User: The target is a DUF4129 domain-containing protein from Actinomycetes.

Target sequence: MTSALPPAASPEDLLAGADRLLGTETSSTTGVWPRAAALLLRHALEEALRRYWRRVRPELARCPTHAQALCLESYADAQVARRWSAAWAGLSRACHYHGYELSPTAAELRAWRDETAHVLSALPQ

Starting minibinder sequence: SKKEEEKKLAKALLPISPILIKKAKKAGGKPSPEINNVVDELIAFISKSDSPTAKKVLNILKGKKSMKEKKKAFEEAEKYAKKVLAQ

Predicted structure:
């Protein structure tokens, strides 16, 4: 029996989760936290985009992520749309690096965290 | 129920199509990873539906390789979506 699904985490909740991972990794002894932080940040971008479309054009909120992102240029500042896409792509690479590649550093992830936060705040409310 | 699904698909396609047409024109024959990703996503998304509208749109979108062909496909899909919503 399932009682109820938890409500979807807000973009702000996902960002805060990434912040907790980044704020507590002063001695990085595990290889999983960078991937987890990147996943949370990428998810925050996706939920922020979906929240935007639910408000502006609900029919687009049902579309796949890349279609939503493509349309963003026409409904928001083109720079915001490009930043969203670049951050999503960078975080996707951080999520899926191969074993022969170096994982992202804390500094790289913090830069992506800052960029994610800027994009979230730049999407029209 | 089948008509409601067709209208939902048409409602999603209608705002996307002019944006895709504009971007296909701007690409000027050059490949566009943005457009290719969206086409792949749309094909996968639409393939989940059995409706006659979904089948028509899939036939329009599949197999288009050049940007000129893709632009023409987006134009045809837009016309079809408008027809569905006018019913």
């Amino acid at each position: 029996m399932t009682s109820a699904l938890p409500p979807a985490a807000s973009p702000e909740d996902l960002l805060a989760g990434a912040d907790r991972l980044l704020g507590t990794e002063t001695s990085s002894t595990t290889g999983v936290w960078p991937r987890a932080a990147a996943l949370l940040l990428r998810h925050a971008l996706e939920e922020a985009l979906r929240r935007y479309w639910r408000r502006v054009r609900p029919e687009l909120a049902r579309c796949p992520t890349h279609a939503q992102a493509l349309c963003l240029e026409s409904y928001a500042d083109a720079q915001v749309a490009r930043r969203w896409s670049a951050a999503w792509a960078g975080l996707s690479r951080a999520c899926h690096y191969h074993g022969y590649e170096l994982s992202p550093t804390a500094a790289e992830l913090r830069a992506w965290r800052d960029e994610t936060a800027h994009v979230l705040s730049a999407l029209p409310q | 129920s089948k008509k409601e699904e067709e209208k939902k698909l048409a409602k999603a396609l209608l705002p996307i199509s002019p944006i895709l047409i504009k971007k296909a024109k701007k690409a000027g024959g050059k490949p566009s990873p943005e457009i290719n990703n969206v086409v792949d996503e749309l094909i996968a998304f639409i393939s989940k539906s059995d409706s006659p509208t979904a089948k028509k749109v899939l036939n329009i979108l599949k197999g288009k390789k050049s940007m000129k062909e893709k632009k023409k496909a987006f134009e045809e899909a837009e016309k079809y979506a408008k027809k569905v919503l006018a019913q």

Model: All structures and outcomes here are computed predictions of the complex, not measurements.

User: What does E41D, in the binder's second helix, do?

Model: E41D is predicted to be neutral, so the starting design remains the reference. Binder E41 lies against target P64 and H66 and hydrogen bonds to the backbone of H66 and A67. The shorter aspartate keeps most of this, trading the A67 bond for one to the H66 side chain, which may compensate.

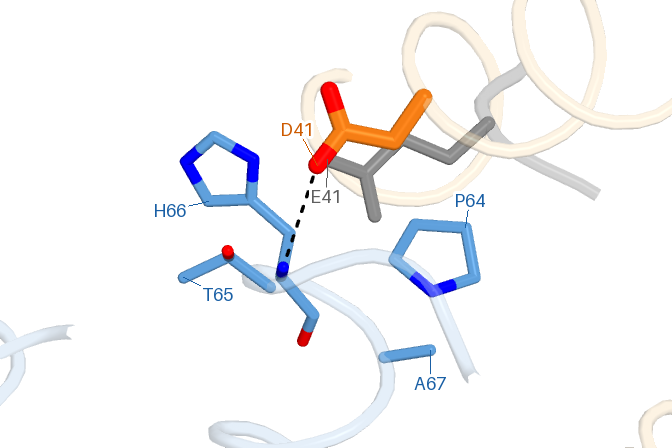
E41D beside target P64, H66 and A67, with the old side chain gray, the new one orange and target residues blue. These views use one predicted model apiece and draw its polar contacts as dashes; the text counts only contacts that most of the models share.

User: What about I16D in the first helix?

Model: I16D is predicted to be strongly deleterious and is not kept. Binder I16 sits among target L60, C63 and C71, whereas the aspartate design cannot be placed reliably on the target. Burying a charge in this hydrophobic patch is the likely cost.

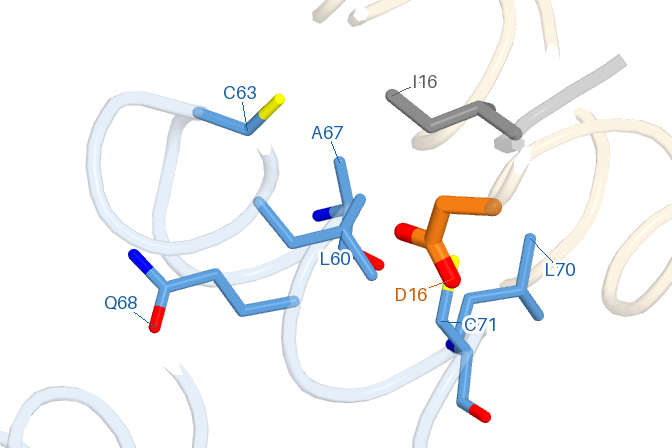
I16D laid onto the reference pose, near target L60, C63 and C71.

User: And E41I?

Model: It is expected to reduce affinity sharply, so E41 stays. No dependable binding pose emerges. An isoleucine side chain cannot form the hydrogen bonds that glutamate makes to the target backbone at H66 and A67, which may leave those groups without a partner.

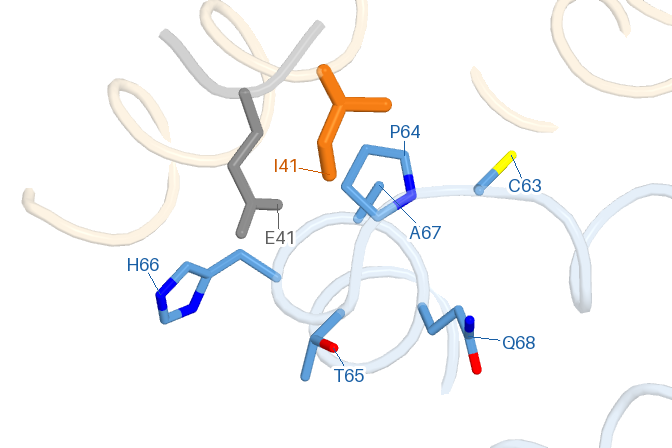
E41I laid onto the reference pose, near target P64, H66 and A67.

User: How does K8F, in the first helix, fare?

Model: K8F is expected to enhance affinity greatly, and this design becomes the reference. The lysine only grazes target R62, while phenylalanine rests against both E59 and R62, plausibly covering the nonpolar stems of those charged side chains. Binder P15 also reaches target Y75, although binder I16 loses target C63 and binder E41 loses its bond to target A67.

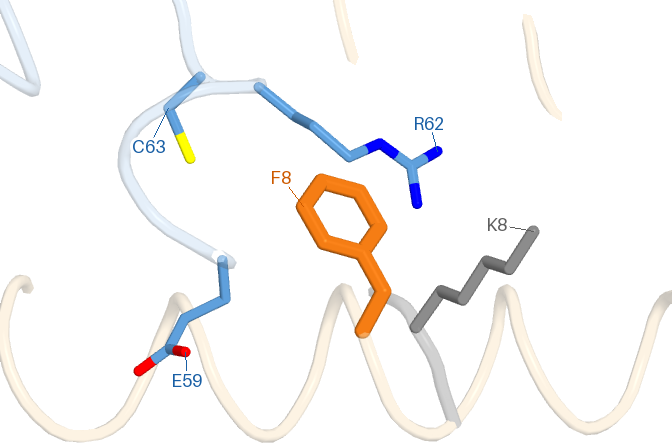
K8F with target E59, R62 and C63.

User: What happens with F8D on that design?

Model: The prediction is strongly deleterious, and F8 is retained. Aspartate gives up the ring's contact with target E59 and hardly reaches R62. Binder A12 also separates from target E59, and binder P15 from target Y75. In this background, that end of the interface seems to depend on the ring.

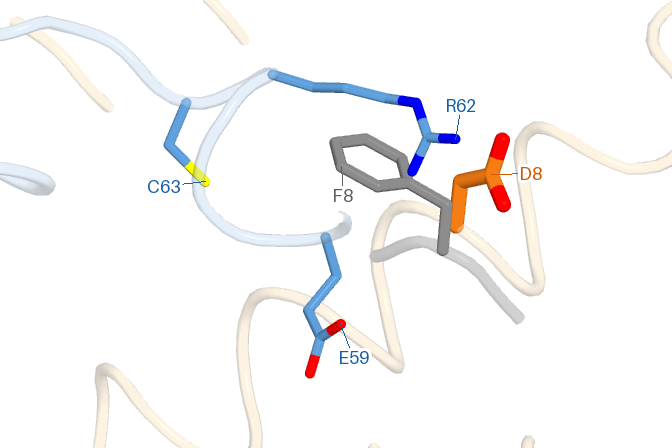
F8D with target E59, R62 and C63.

User: What does P15L do, further along the first helix?

Model: P15L is predicted to be beneficial and joins K8F in the reference. Proline touches target R57, L60 and Y75, while leucine keeps only R57 and L60. Elsewhere, binder N37 gains target H66, but binder A12 and I16 lose target E59 and C71, respectively. The contacts alone do not explain the gain. Proline lacks a backbone amide hydrogen, so replacing it may steady the helix.

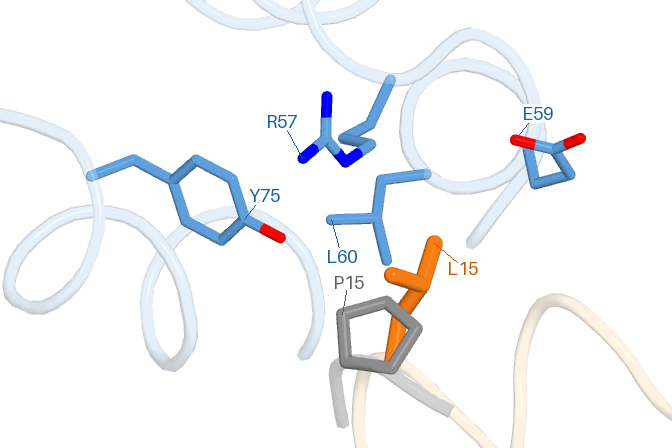
P15L with target R57, E59, L60 and Y75.

User: With L15 in place, what about F8S?

Model: F8S is predicted to be neutral, leaving the reference unchanged. Serine loses the ring's packing against target E59 and R62 and merely brushes E59. However, binder A12 and L15 now meet target E59, and the L15 backbone hydrogen bonds to target Y75. That may offset both the missing ring and some lost contacts at target H66 and L70.

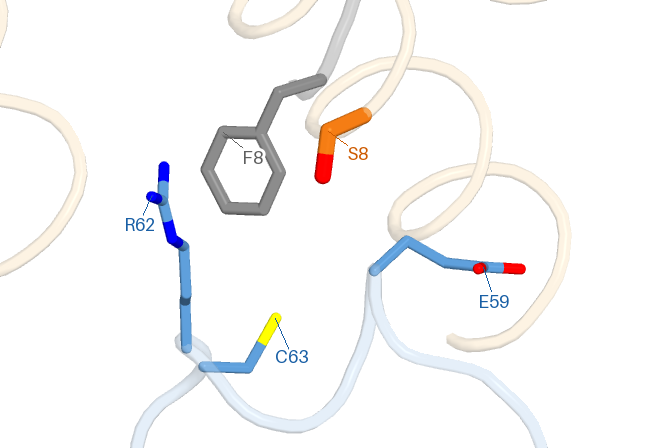
F8S with target E59, R62 and C63.

User: How about K23Y, also in the first helix?

Model: This substitution is expected to reduce affinity, so K23 stays. Both side chains lie against target L70, but lysine's salt bridge to target E73 becomes a hydrogen bond from uncharged tyrosine. Binder L20 and E34 also leave target L70. Since that happens with the neutral F8S too, the lost charge pair is the likelier cause.

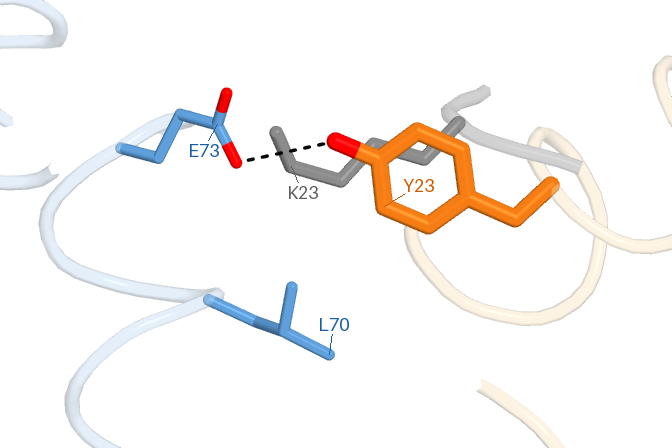
K23Y with target L70 and E73.

User: What does F8D do now that the reference carries L15?

Model: Here F8D is predicted to be neutral, and the reference keeps F8. Aspartate maintains contact with target E59 and replaces the ring's packing against R62 with a salt bridge, while binder L15 engages target Y75. The same substitution is predicted to be strongly deleterious alongside P15, which suggests that L15 makes the binder less reliant on position 8.

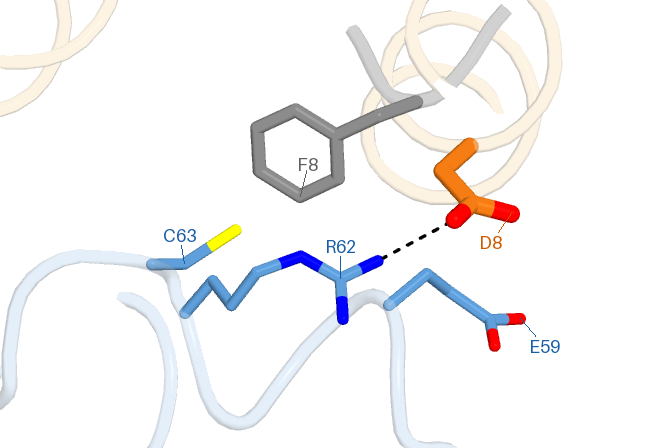
F8D near target E59, R62 and C63.

User: And a larger ring, F8W?

Model: Affinity is expected to stay about the same, so F8 remains. Tryptophan covers target E59 and R62 as phenylalanine does and adds a hydrogen bond to the E59 backbone, to no evident advantage. With L15 present, the position appears to accept small, acidic and aromatic side chains alike.

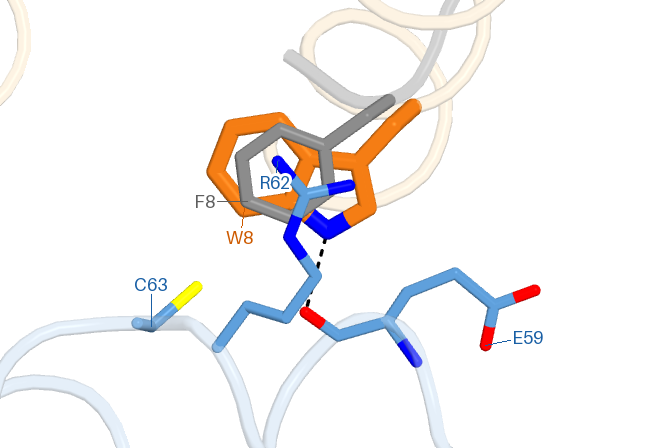
F8W with target E59, R62 and C63.

User: What is the effect of V38F in the second helix?

Model: V38F is predicted to be deleterious and is set aside. Phenylalanine touches target H66, A67 and L70, just as valine does. But binder K23 loses its salt bridge to target E73, and binder L20 and E34 come away from target L70. The bulkier ring probably wedges this region apart, despite new contacts at target E59 and Y75.

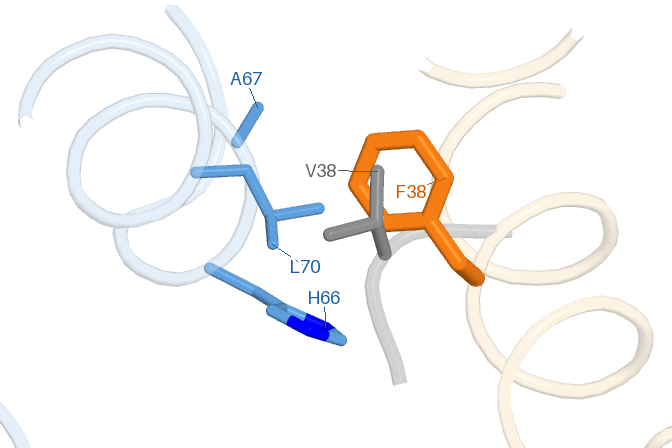
V38F with target H66, A67 and L70.

User: How does I16M compare with the reference?

Model: It is expected to reduce affinity, and I16 is retained. In this reference isoleucine contacts only target L60, while methionine also reaches C63 and C71, so the contacts do not account for the result. One possibility is that flexible methionine costs more to hold in place than compact, branched isoleucine.

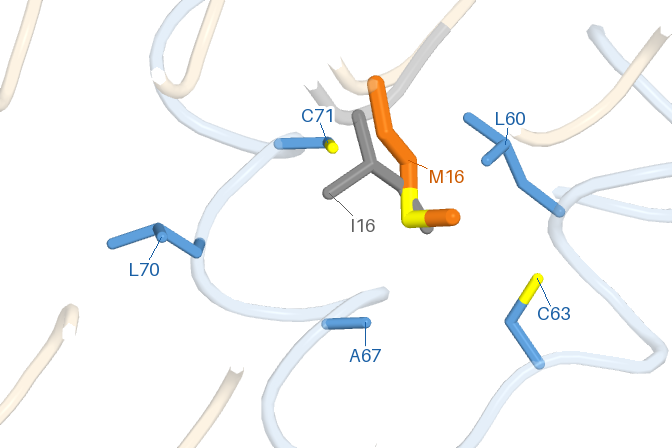
I16M with target L60, C63 and C71.

User: What if the charge at binder position 41 is removed with E41Q?

Model: The predicted effect is neutral, and the reference stands. Glutamine still sits against target P64 and H66 and bonds to the H66 backbone, though glutamate's bond to the H66 side chain disappears. A negative charge seems unnecessary here.

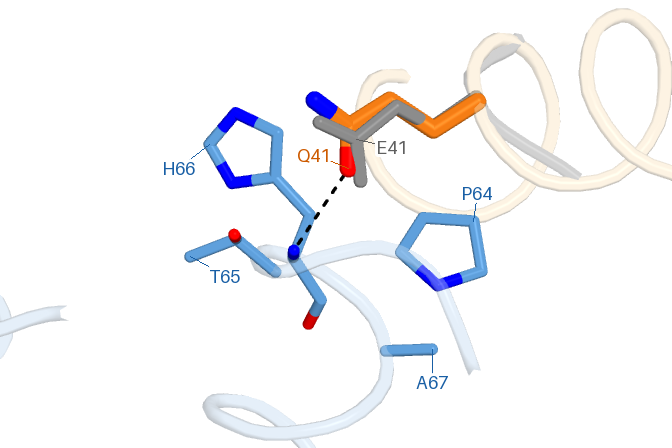
E41Q with target P64, H66 and A67.

User: And the shorter amide, E41N?

Model: E41N is also predicted to be neutral and is not carried forward. Asparagine preserves the packing against target P64 and H66, keeping the bond to the H66 side chain and losing the backbone one. Set beside aspartate, glutamine and isoleucine, this suggests that hydrogen bonding to H66 matters more than length or charge.

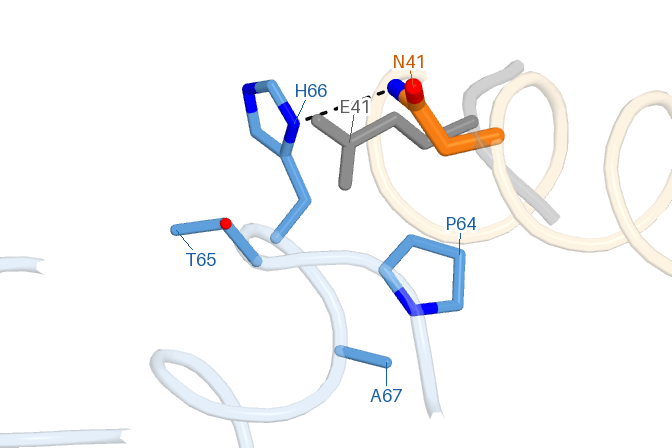
E41N with target P64, H66 and A67.

User: What does A12K do in the first helix?

Model: A12K is predicted to be deleterious, so alanine stays. Alanine only skims target E59 and C63, whereas lysine presses against both without forming a salt bridge. Binder E41 also trades its bond to the target H66 side chain for one to the A67 backbone. A long, charged residue may be crowded here or partly cut off from water.

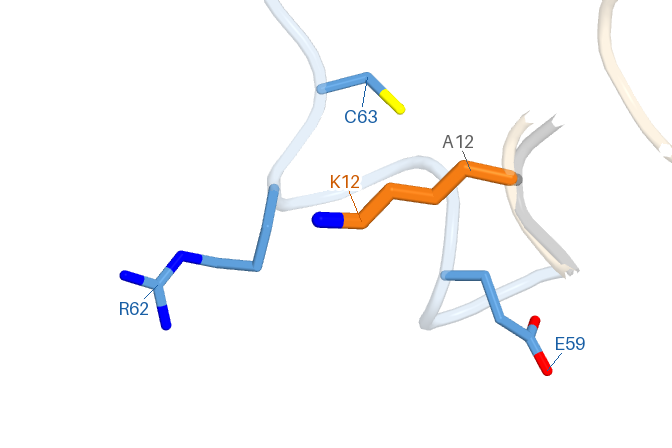
A12K with target E59, R62 and C63.

User: How about L15Q?

Model: Little change in affinity is expected, and the reference keeps L15. Glutamine holds leucine's contacts with target R57 and L60, adds E59 and hydrogen bonds to Y75. A polar residue matching leucine fits the idea that the predicted benefit of P15L comes from replacing proline with a helix-friendly residue.

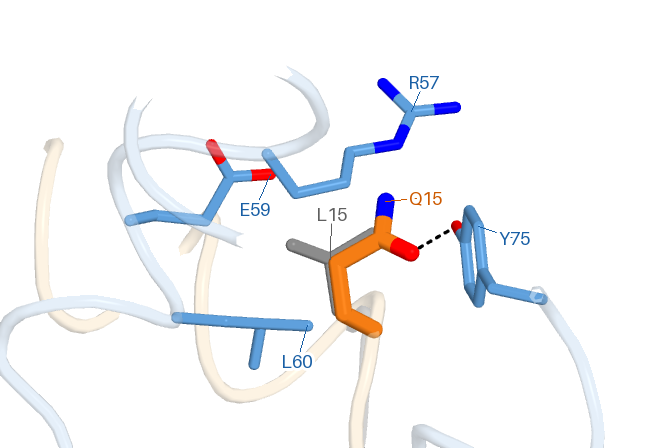
L15Q with target R57, E59, L60 and Y75.

User: What happens with E34W in the second helix?

Model: E34W is predicted to be neutral and is not adopted. Glutamate touches only target L70. Tryptophan spreads across target H66, A69, L70, S85 and W88 and bonds to the H66 backbone, while binder N37 also gains a bond to H66. Why this broader footprint brings no advantage is unclear from the contacts.

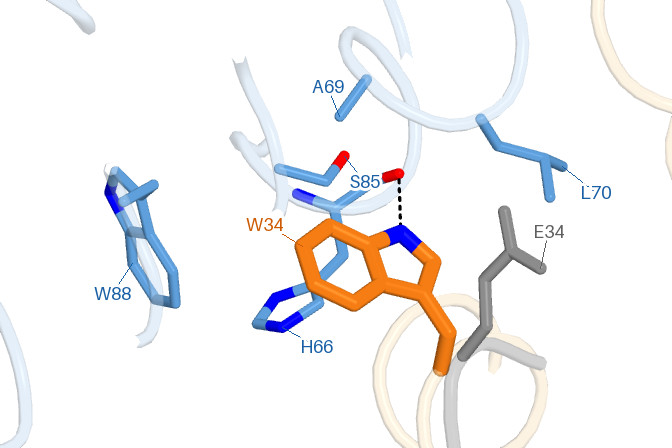
E34W with target H66, A69, L70, S85 and W88.

User: And K11N in the first helix?

Model: It is expected to leave affinity essentially unchanged, so K11 stays. Both side chains rest against target E59. The lysine makes no salt bridge there, which may be why its charge is dispensable.

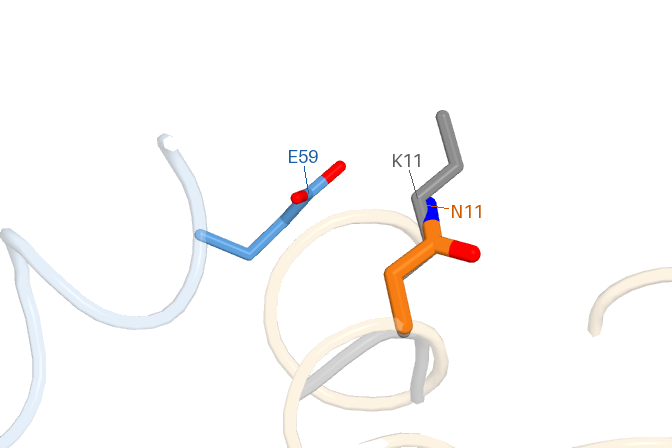
K11N with target E59.

User: Which design is best overall, and what does this target want from a binder?

Model: The best design carries K8F and P15L. It has a confidently modelled interface and is expected to bind far better than the starting design.

Final sequence: SKKEEEKFLAKALLLISPILIKKAKKAGGKPSPEINNVVDELIAFISKSDSPTAKKVLNILKGKKSMKEKKKAFEEAEKYAKKVLAQ

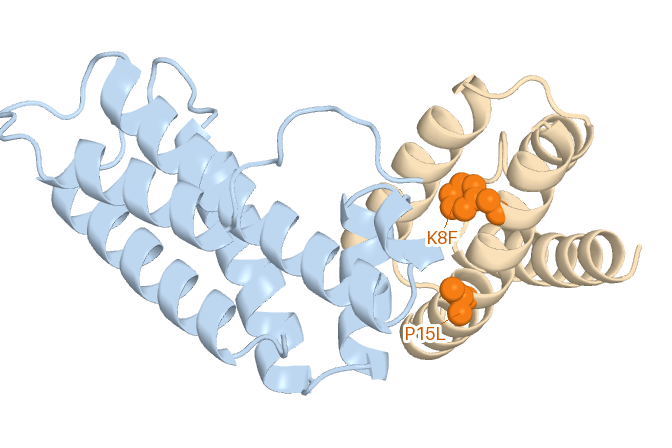
The final complex, with the target pale blue, the binder pale orange and the K8F and P15L side chains as orange spheres.

The predictions favor a hydrophobic center with polar partners around it. Binder I16 meets target L60, and isoleucine is preferred there over methionine and especially aspartate. At binder position 38, compact valine suits target H66, A67 and L70 better than phenylalanine. Binder I19 and L20 add packing around target L70, as does binder F45 at target P64, though no substitution tests them.

Among the polar positions, the predictions favor lysine at binder position 23, paired with target E73, and a side chain at 41 that hydrogen bonds to target H66, whether glutamate, aspartate, glutamine or asparagine. Binder position 15 does well with leucine or glutamine. Phenylalanine at position 8 helps greatly alongside P15, but with L15 it can give way to serine, aspartate or tryptophan. Positions 11 and 34 tolerate the substitutions tried.

On the binder, the predictions argue against proline at 15, lysine in place of the small A12, an acidic residue at 16, tyrosine at 23, a bulky ring at 38 and a nonpolar side chain like isoleucine at 41. They favor matching each site's size and chemistry over simply adding contacts.